Engineer: What surface does the binder cover on this chorismate mutase from Mesoaciditogaceae?

Target: MKSLKAIRGAIFVDEDTPEEIKRRTLQLMEKIYTANSMGDEEVVAVVFSVTKGIRSFNPATAFRESGHDLPLMCLQEADFEGAPLMVVRVMILANSEKSVNVYENGALSLKNGGRK

Starting binder: SNEISKELRELGKELMEALQNIDELSEKEKQKYFDRMIKAAEKMPDAGNLLEYIKQAREEENQKQALAIAIAVFLLFFGGSFDFN

Analyst: A largely hydrophobic face of strands, including target Val47, Met73, Leu75, Met91 and Leu93, bordered by Arg8, Arg89 and a loop carrying Phe80. The binder lays its fourth helix across it. Every structure and outcome here is computed, not measured. Each step mutates the parent, the best binder so far.

Engineer: How do Val73Trp and Leu76His, both in that helix, change affinity?

Analyst: They probably lower it sharply. Trp73 loses target Val47. His76 gains hydrogen bonds to target Ser49 and the Met91 backbone, but these may not repay burying a polar ring beside a bulky tryptophan.

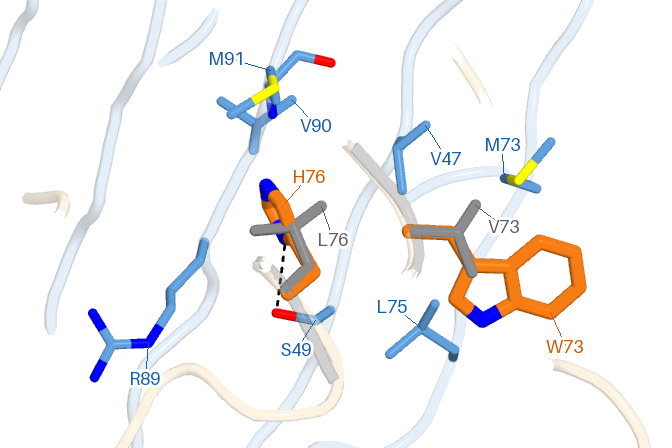
Leu76His and Val73Trp near target Val47, Ser49 and Met91, with old side chains gray, new ones orange and target residues blue. Only one of the repeated predictions is pictured each time, with dashes for its possible hydrogen bonds; only those that persist from model to model count as bonds in the text.

Engineer: True or false: with Leu19Arg and Ile69Met, the binder binds less well than the parent.

Analyst: True, far less well in the prediction. Met69 keeps isoleucine's partners, but Arg19, in the first helix, trades target Leu93 for Ala6. A charge plausibly suits this greasy patch poorly.

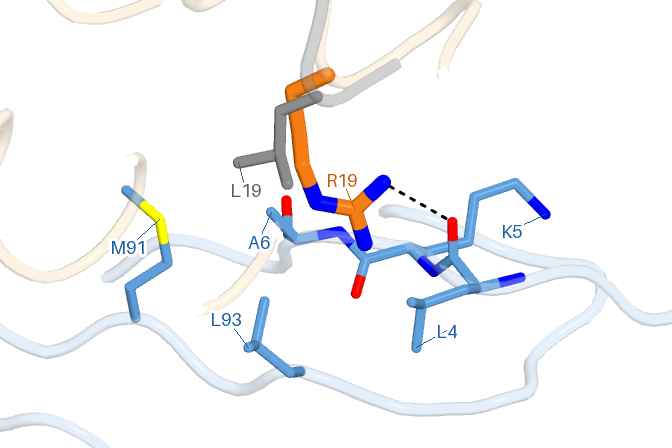
Leu19Arg near target Ala6 and Leu93.

Engineer: Is the variant with Ile22Ala, Phe77Leu and Asn85Ser predicted to improve on the parent?

Analyst: No, a step backward. Ala22 hardly reaches target Leu4, and Leu77 keeps its backbone hydrogen bond to target Ala78 but loses the ring's packing. Terminal Ser85 swaps bonds to target Arg89 and Tyr103 for one to Arg8.

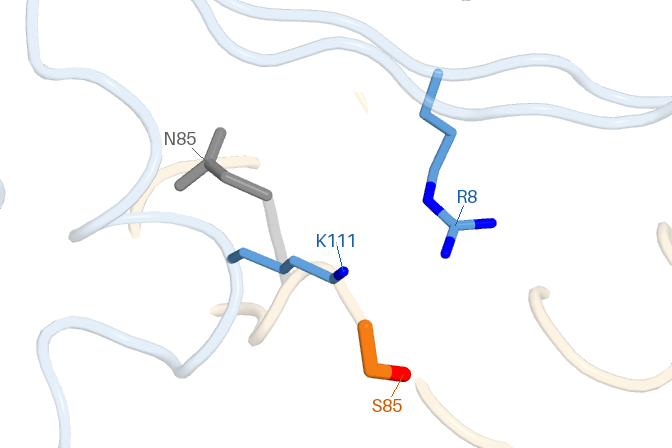
Asn85Ser near target Arg8 and Lys111, with the old binder laid onto the new pose.

Engineer: What do Asp23Ser, Met44Leu and Ile69Tyr do to affinity?

Analyst: They probably lower it. Position 23 makes no lasting contact either way. Loop residue Leu44 loses target Phe80, and Tyr69 keeps target Ala45 but loses Leu93, so hydrophobic cover thins at both sites.

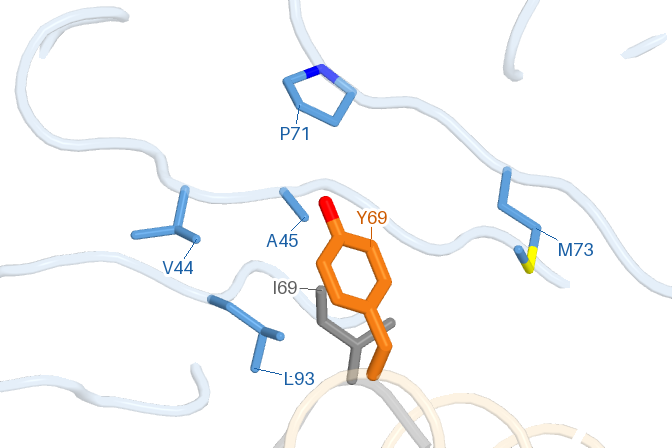
Ile69Tyr near target Ala45 and Leu93.

Engineer: True or false: Ile69Phe with Leu76Phe weakens binding.

Analyst: True, and greatly, by prediction. The variant has no reliable placement, so its contacts cannot be read. Rigid rings may fit poorly where aliphatic chains lay against the target's strands.

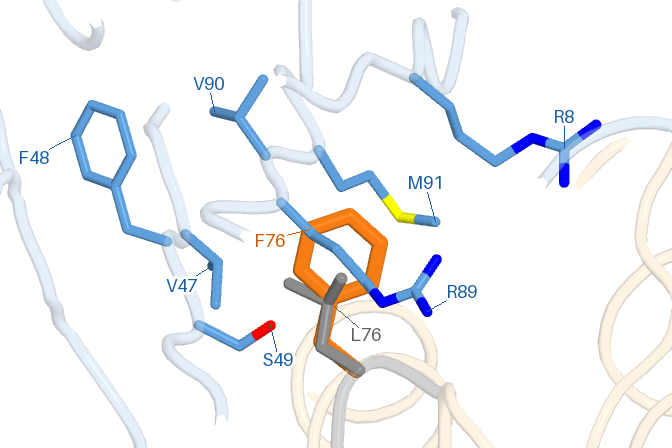
Leu76Phe near target Val47, Arg89 and Met91.

Engineer: Are Leu19Phe, Ala72Glu and Gly79Ala together an improvement?

Analyst: No, a large predicted setback. Phe19 adds target Lys5 and Ala6, Ala79 meets target Arg89, and Glu72 forms a salt bridge with target Arg8. But the binder loses its Met16 contact with that arginine, along with target Val44 and Ala45. A carboxylate against target Met91 may be costly.

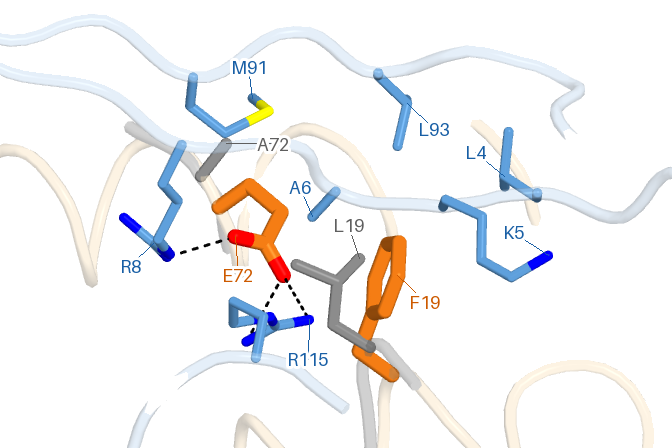
Leu19Phe and Ala72Glu near target Ala6, Arg8, Met91 and Leu93.

Engineer: How does affinity respond to Tyr53Phe, Leu76Ala and Phe84Leu?

Analyst: It probably falls. Phe53 still touches target Met73, and Leu84 keeps the backbone bond to target Arg8. Ala76 loses target Val47, Arg89 and Met91, making the vacated space the likeliest cause.

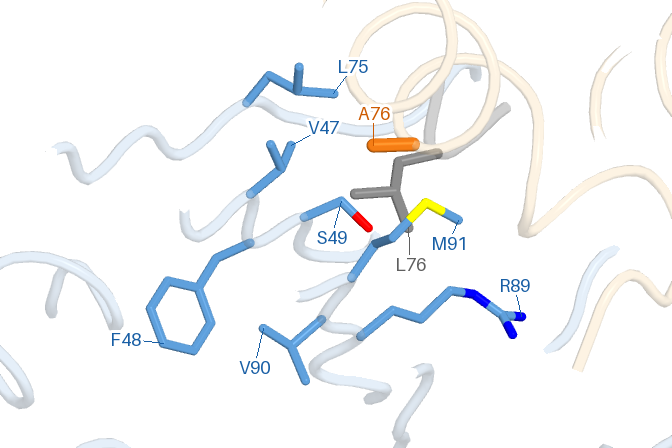
Leu76Ala near target Val47, Leu75 and Met91.

Engineer: True or false: Ile22Leu, Ala68Arg and Phe78Trp leave binding weaker.

Analyst: True, much weaker as modelled, with no dependable pose. In the parent, Ala68 lies near target Leu4 and Leu93, and Phe78 rests on target Phe80. Larger residues might crowd either spot.

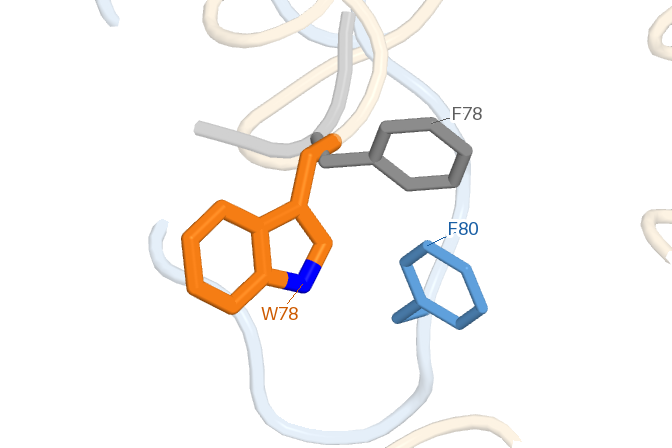
Phe78Trp near target Phe80, with the variant laid onto the earlier design's pose.

Engineer: Does Ile22Leu with Gly79Lys beat the parent?

Analyst: No, it is predicted to fall behind. Leu22 only grazes target Leu4, which isoleucine packed against. Lys79 gains no firm contact with target Glu77, and its charge may be unwelcome near target Arg89.

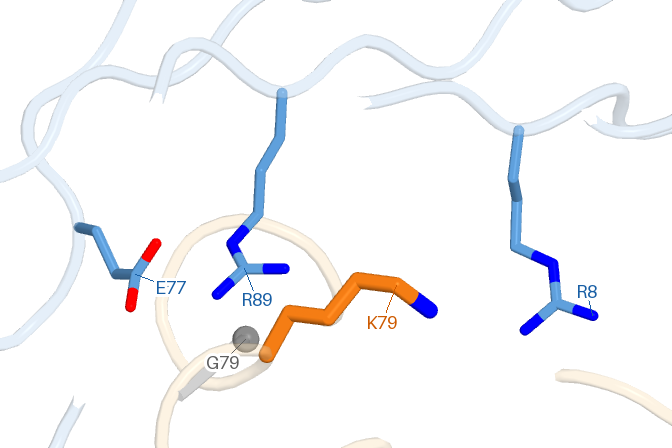
Gly79Lys near target Arg8, Glu77 and Arg89.

Engineer: How do Ile69Ala, Leu76Ala and Asp83Phe affect affinity?

Analyst: They probably reduce it greatly. Ala69 loses target Ala45 and most contact with Leu93, Ala76 loses target Leu75, Arg89 and Met91, and Phe83 finds no steady partner. Ala76's new backbone bond to target Ser49 seems poor compensation.

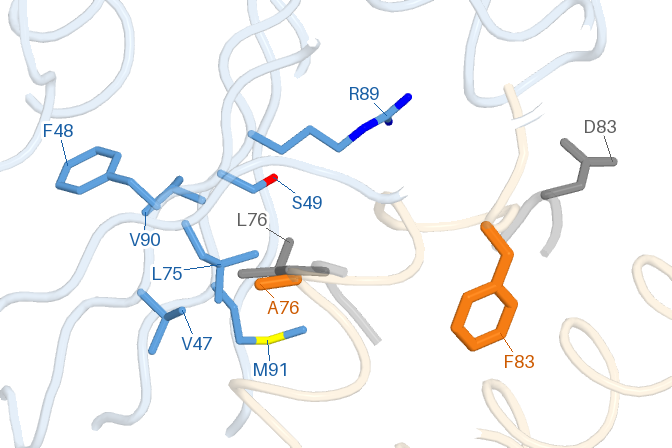
Leu76Ala and Asp83Phe, with target Val47, Ser49 and Met91 drawn.

Engineer: True or false: with Asn49His and Val73Ala, the binder binds less well.

Analyst: False; it is predicted to bind better and becomes the parent. Position 49, in the third helix, has no steady target contact before or after. Ala73 merely brushes valine's partners, target Val47, Met73 and Leu75, while binder Ala72 gains Val47. Perhaps the helix settles closer, though neither mutation is isolated.

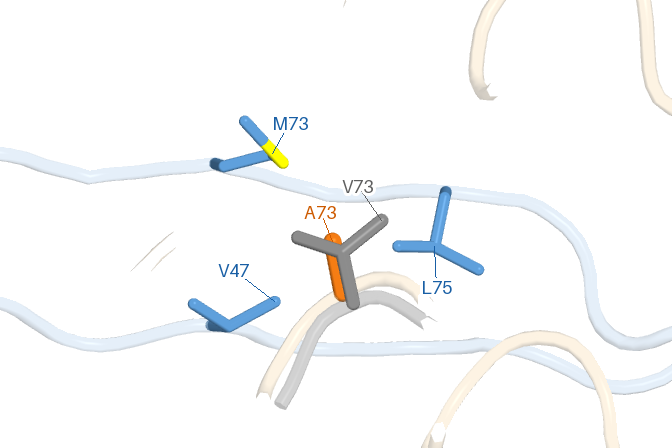
Val73Ala near target Val47, Met73 and Leu75.

Engineer: Would Gln65Met with Leu75Gln improve on this parent?

Analyst: No, it is predicted to be roughly equal, so the parent stays. Met65 still meets target Val44, and Gln75 target Met91. Both positions seem to accept polar or nonpolar chains.

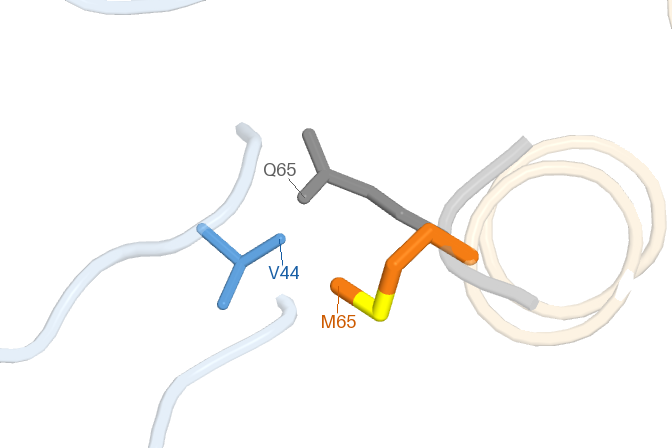
Gln65Met beside target Val44.

Engineer: What happens to affinity with Ala73Phe, Leu76Ala and Asp83Phe?

Analyst: It probably drops steeply. Phe73 reaches target Met73 and Leu75, but Ala76 gives up target Val47, Arg89 and Met91, and Phe83 only skims target Arg8. Added bulk apparently cannot replace the leucine.

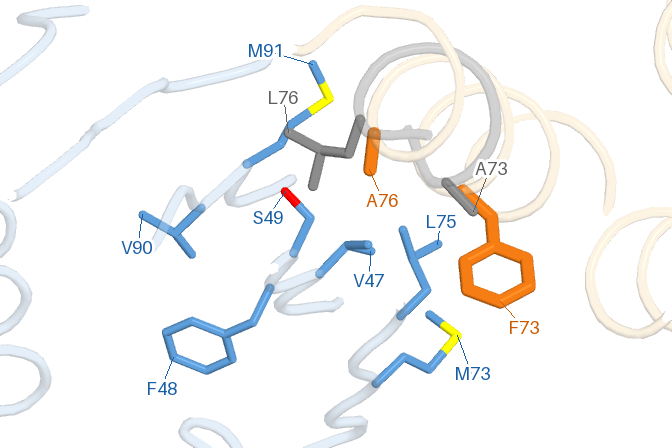
Leu76Ala and Ala73Phe near target Val47, Met73 and Met91.

Engineer: True or false: Asp46Gln, Gly79Ala and Asp83Gly weaken binding.

Analyst: False; predicted binding improves, and all three carry forward. Where aspartate had no steady contact, loop residue Gln46 lies against target Ala78 and Asp79 and hydrogen-bonds to the latter's backbone. Removing a negative charge there may also help. Ala79 adds a methyl against target Arg89, while position 83 remains without a steady partner.

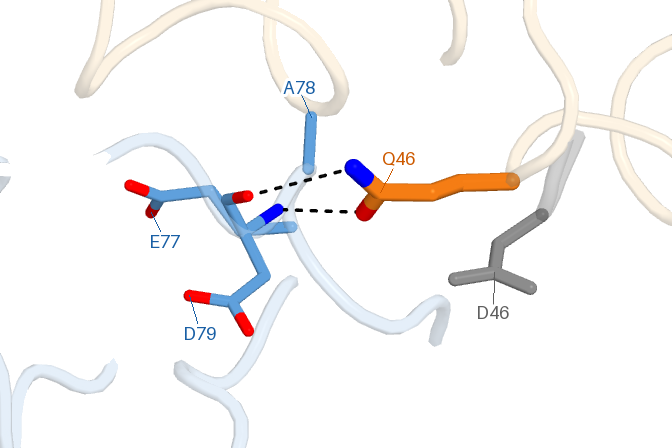
Asp46Gln near target Glu77, Ala78 and Asp79.

Engineer: Is Gln46Lys with Ala73Trp an advance?

Analyst: No, a large predicted retreat. Lys46 loses glutamine's contacts despite the nearby acidic target residues. Trp73 adds target Leu75, but binder Ala72 loses target Val47, as though the ring props the helix away.

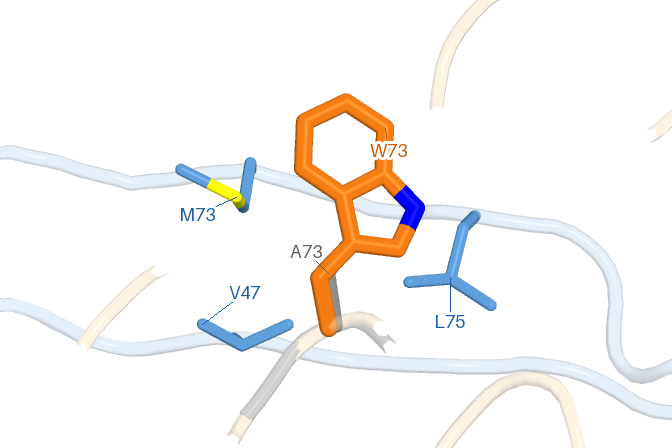
Ala73Trp near target Val47, Met73 and Leu75.

Engineer: How do Gln65Lys, Gly80Pro and Asn85Met change affinity?

Analyst: They probably raise it, making this the parent. Lys65 keeps target Val44. Pro80 trades glycine's backbone bond to target Glu77 for packing against Glu77, Phe80 and Ala83. Met85 lies against target Arg8 and Met91, with a backbone bond to Tyr103, where asparagine had become loose. The added nonpolar contact plausibly helps.

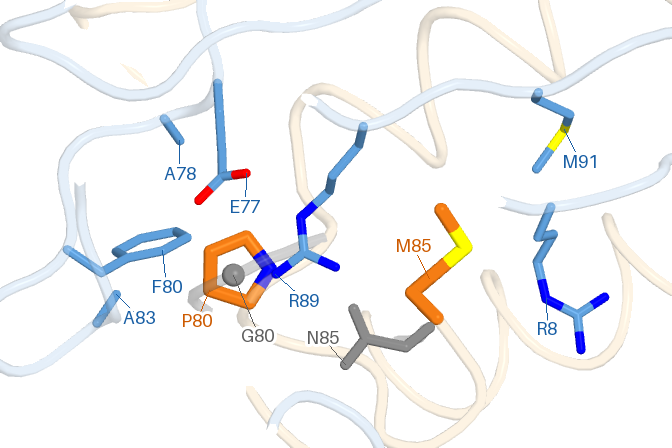
Asn85Met and Gly80Pro near target Arg8, Glu77, Phe80 and Met91.

Engineer: True or false: Leu75Arg with Leu76Val binds less well than the parent.

Analyst: True, according to the prediction. Arg75 keeps target Met91 but brings positive charge close to target Arg8. The shorter Val76 contacts target Ser49 instead of Val47, Phe48, Arg89 and Met91. Either could hurt.

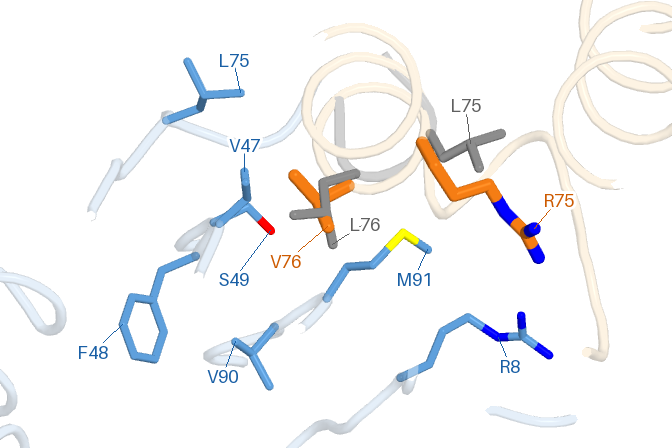
Leu76Val and Leu75Arg near target Arg8, Ser49 and Met91.

Engineer: Do Tyr53Met, Ala68Pro and Leu76Phe make an improvement?

Analyst: No, predicted binding is much worse. Met53 nearly loses target Met73, and Phe76 shifts from target Val47 toward Ser49 and Val90. Pro68 reaches target Leu4, but a mid-helix proline may distort the main binding helix.

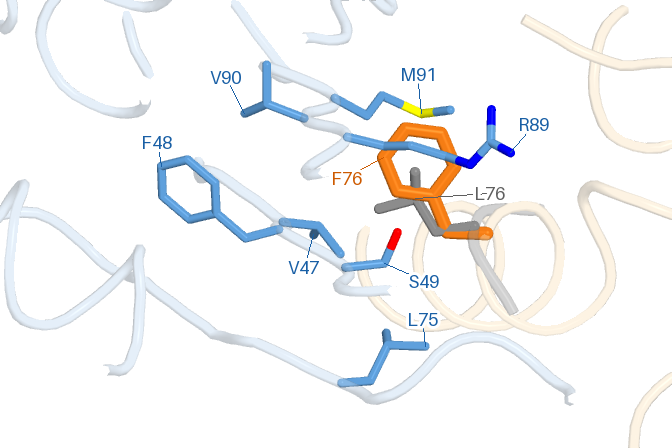
Leu76Phe near target Val47, Ser49 and Val90.

Engineer: Where do Gln46Ile, Tyr53Val and Phe77Ile take affinity?

Analyst: Probably far down. Ile46 cannot make glutamine's hydrogen bond to target Asp79, Val53 loses target Met73, and Ile77 keeps the backbone bond to target Ala78 without packing against it.

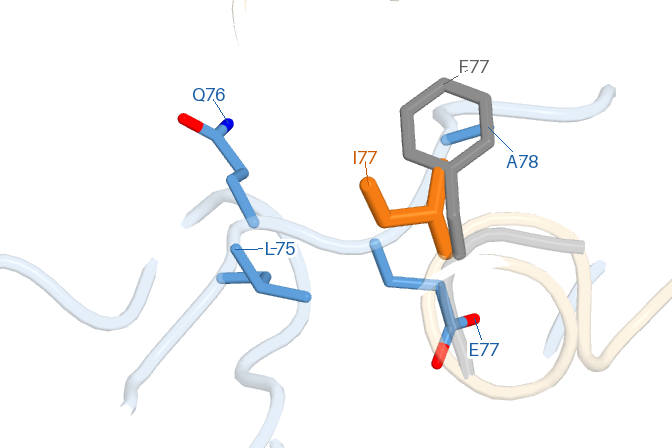
Phe77Ile near target Leu75 and Ala78.

Engineer: Which design comes out best overall?

Analyst: The one combining Asp46Gln, Asn49His, Gln65Lys, Val73Ala, Gly79Ala, Gly80Pro, Asp83Gly and Asn85Met. It is predicted to bind far better than the start, with a confidently modelled interface.

Final binder: SNEISKELRELGKELMEALQNIDELSEKEKQKYFDRMIKAAEKMPQAGHLLEYIKQAREEENQKKALAIAIAAFLLFFAPSFGFM

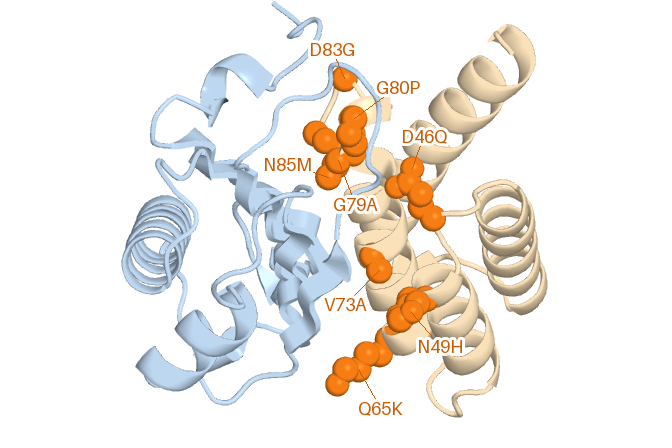
The whole final complex, with the target pale blue, the binder pale orange and side chains that differ from the start as orange spheres.

Engineer: What does this target want from a binder?

Analyst: Mutations come in groups, so individual preferences are inferences. The predictions favor a closely fitted hydrophobic helix: binder Leu76 against target Val47 and Met91, Ile69 against target Ala45 and Leu93, and small alanines at 72 and 73. Around these, they favor aliphatic Leu19 and Ile22 over target Leu93 and Leu4, and aromatics at 53, 77 and 78 for target Met73, Leu75 and Phe80.

At the edges, they favor Gln46 bonding to the target's Asp79 backbone, with Ala79, Pro80 and Met85 adding nonpolar contact. Position 65 appears tolerant. They disfavor replacing Leu76 or Ile69, large rings at 73, proline or arginine at 68, charges at 19 or 72, and positive side chains near target Arg8 and Arg89.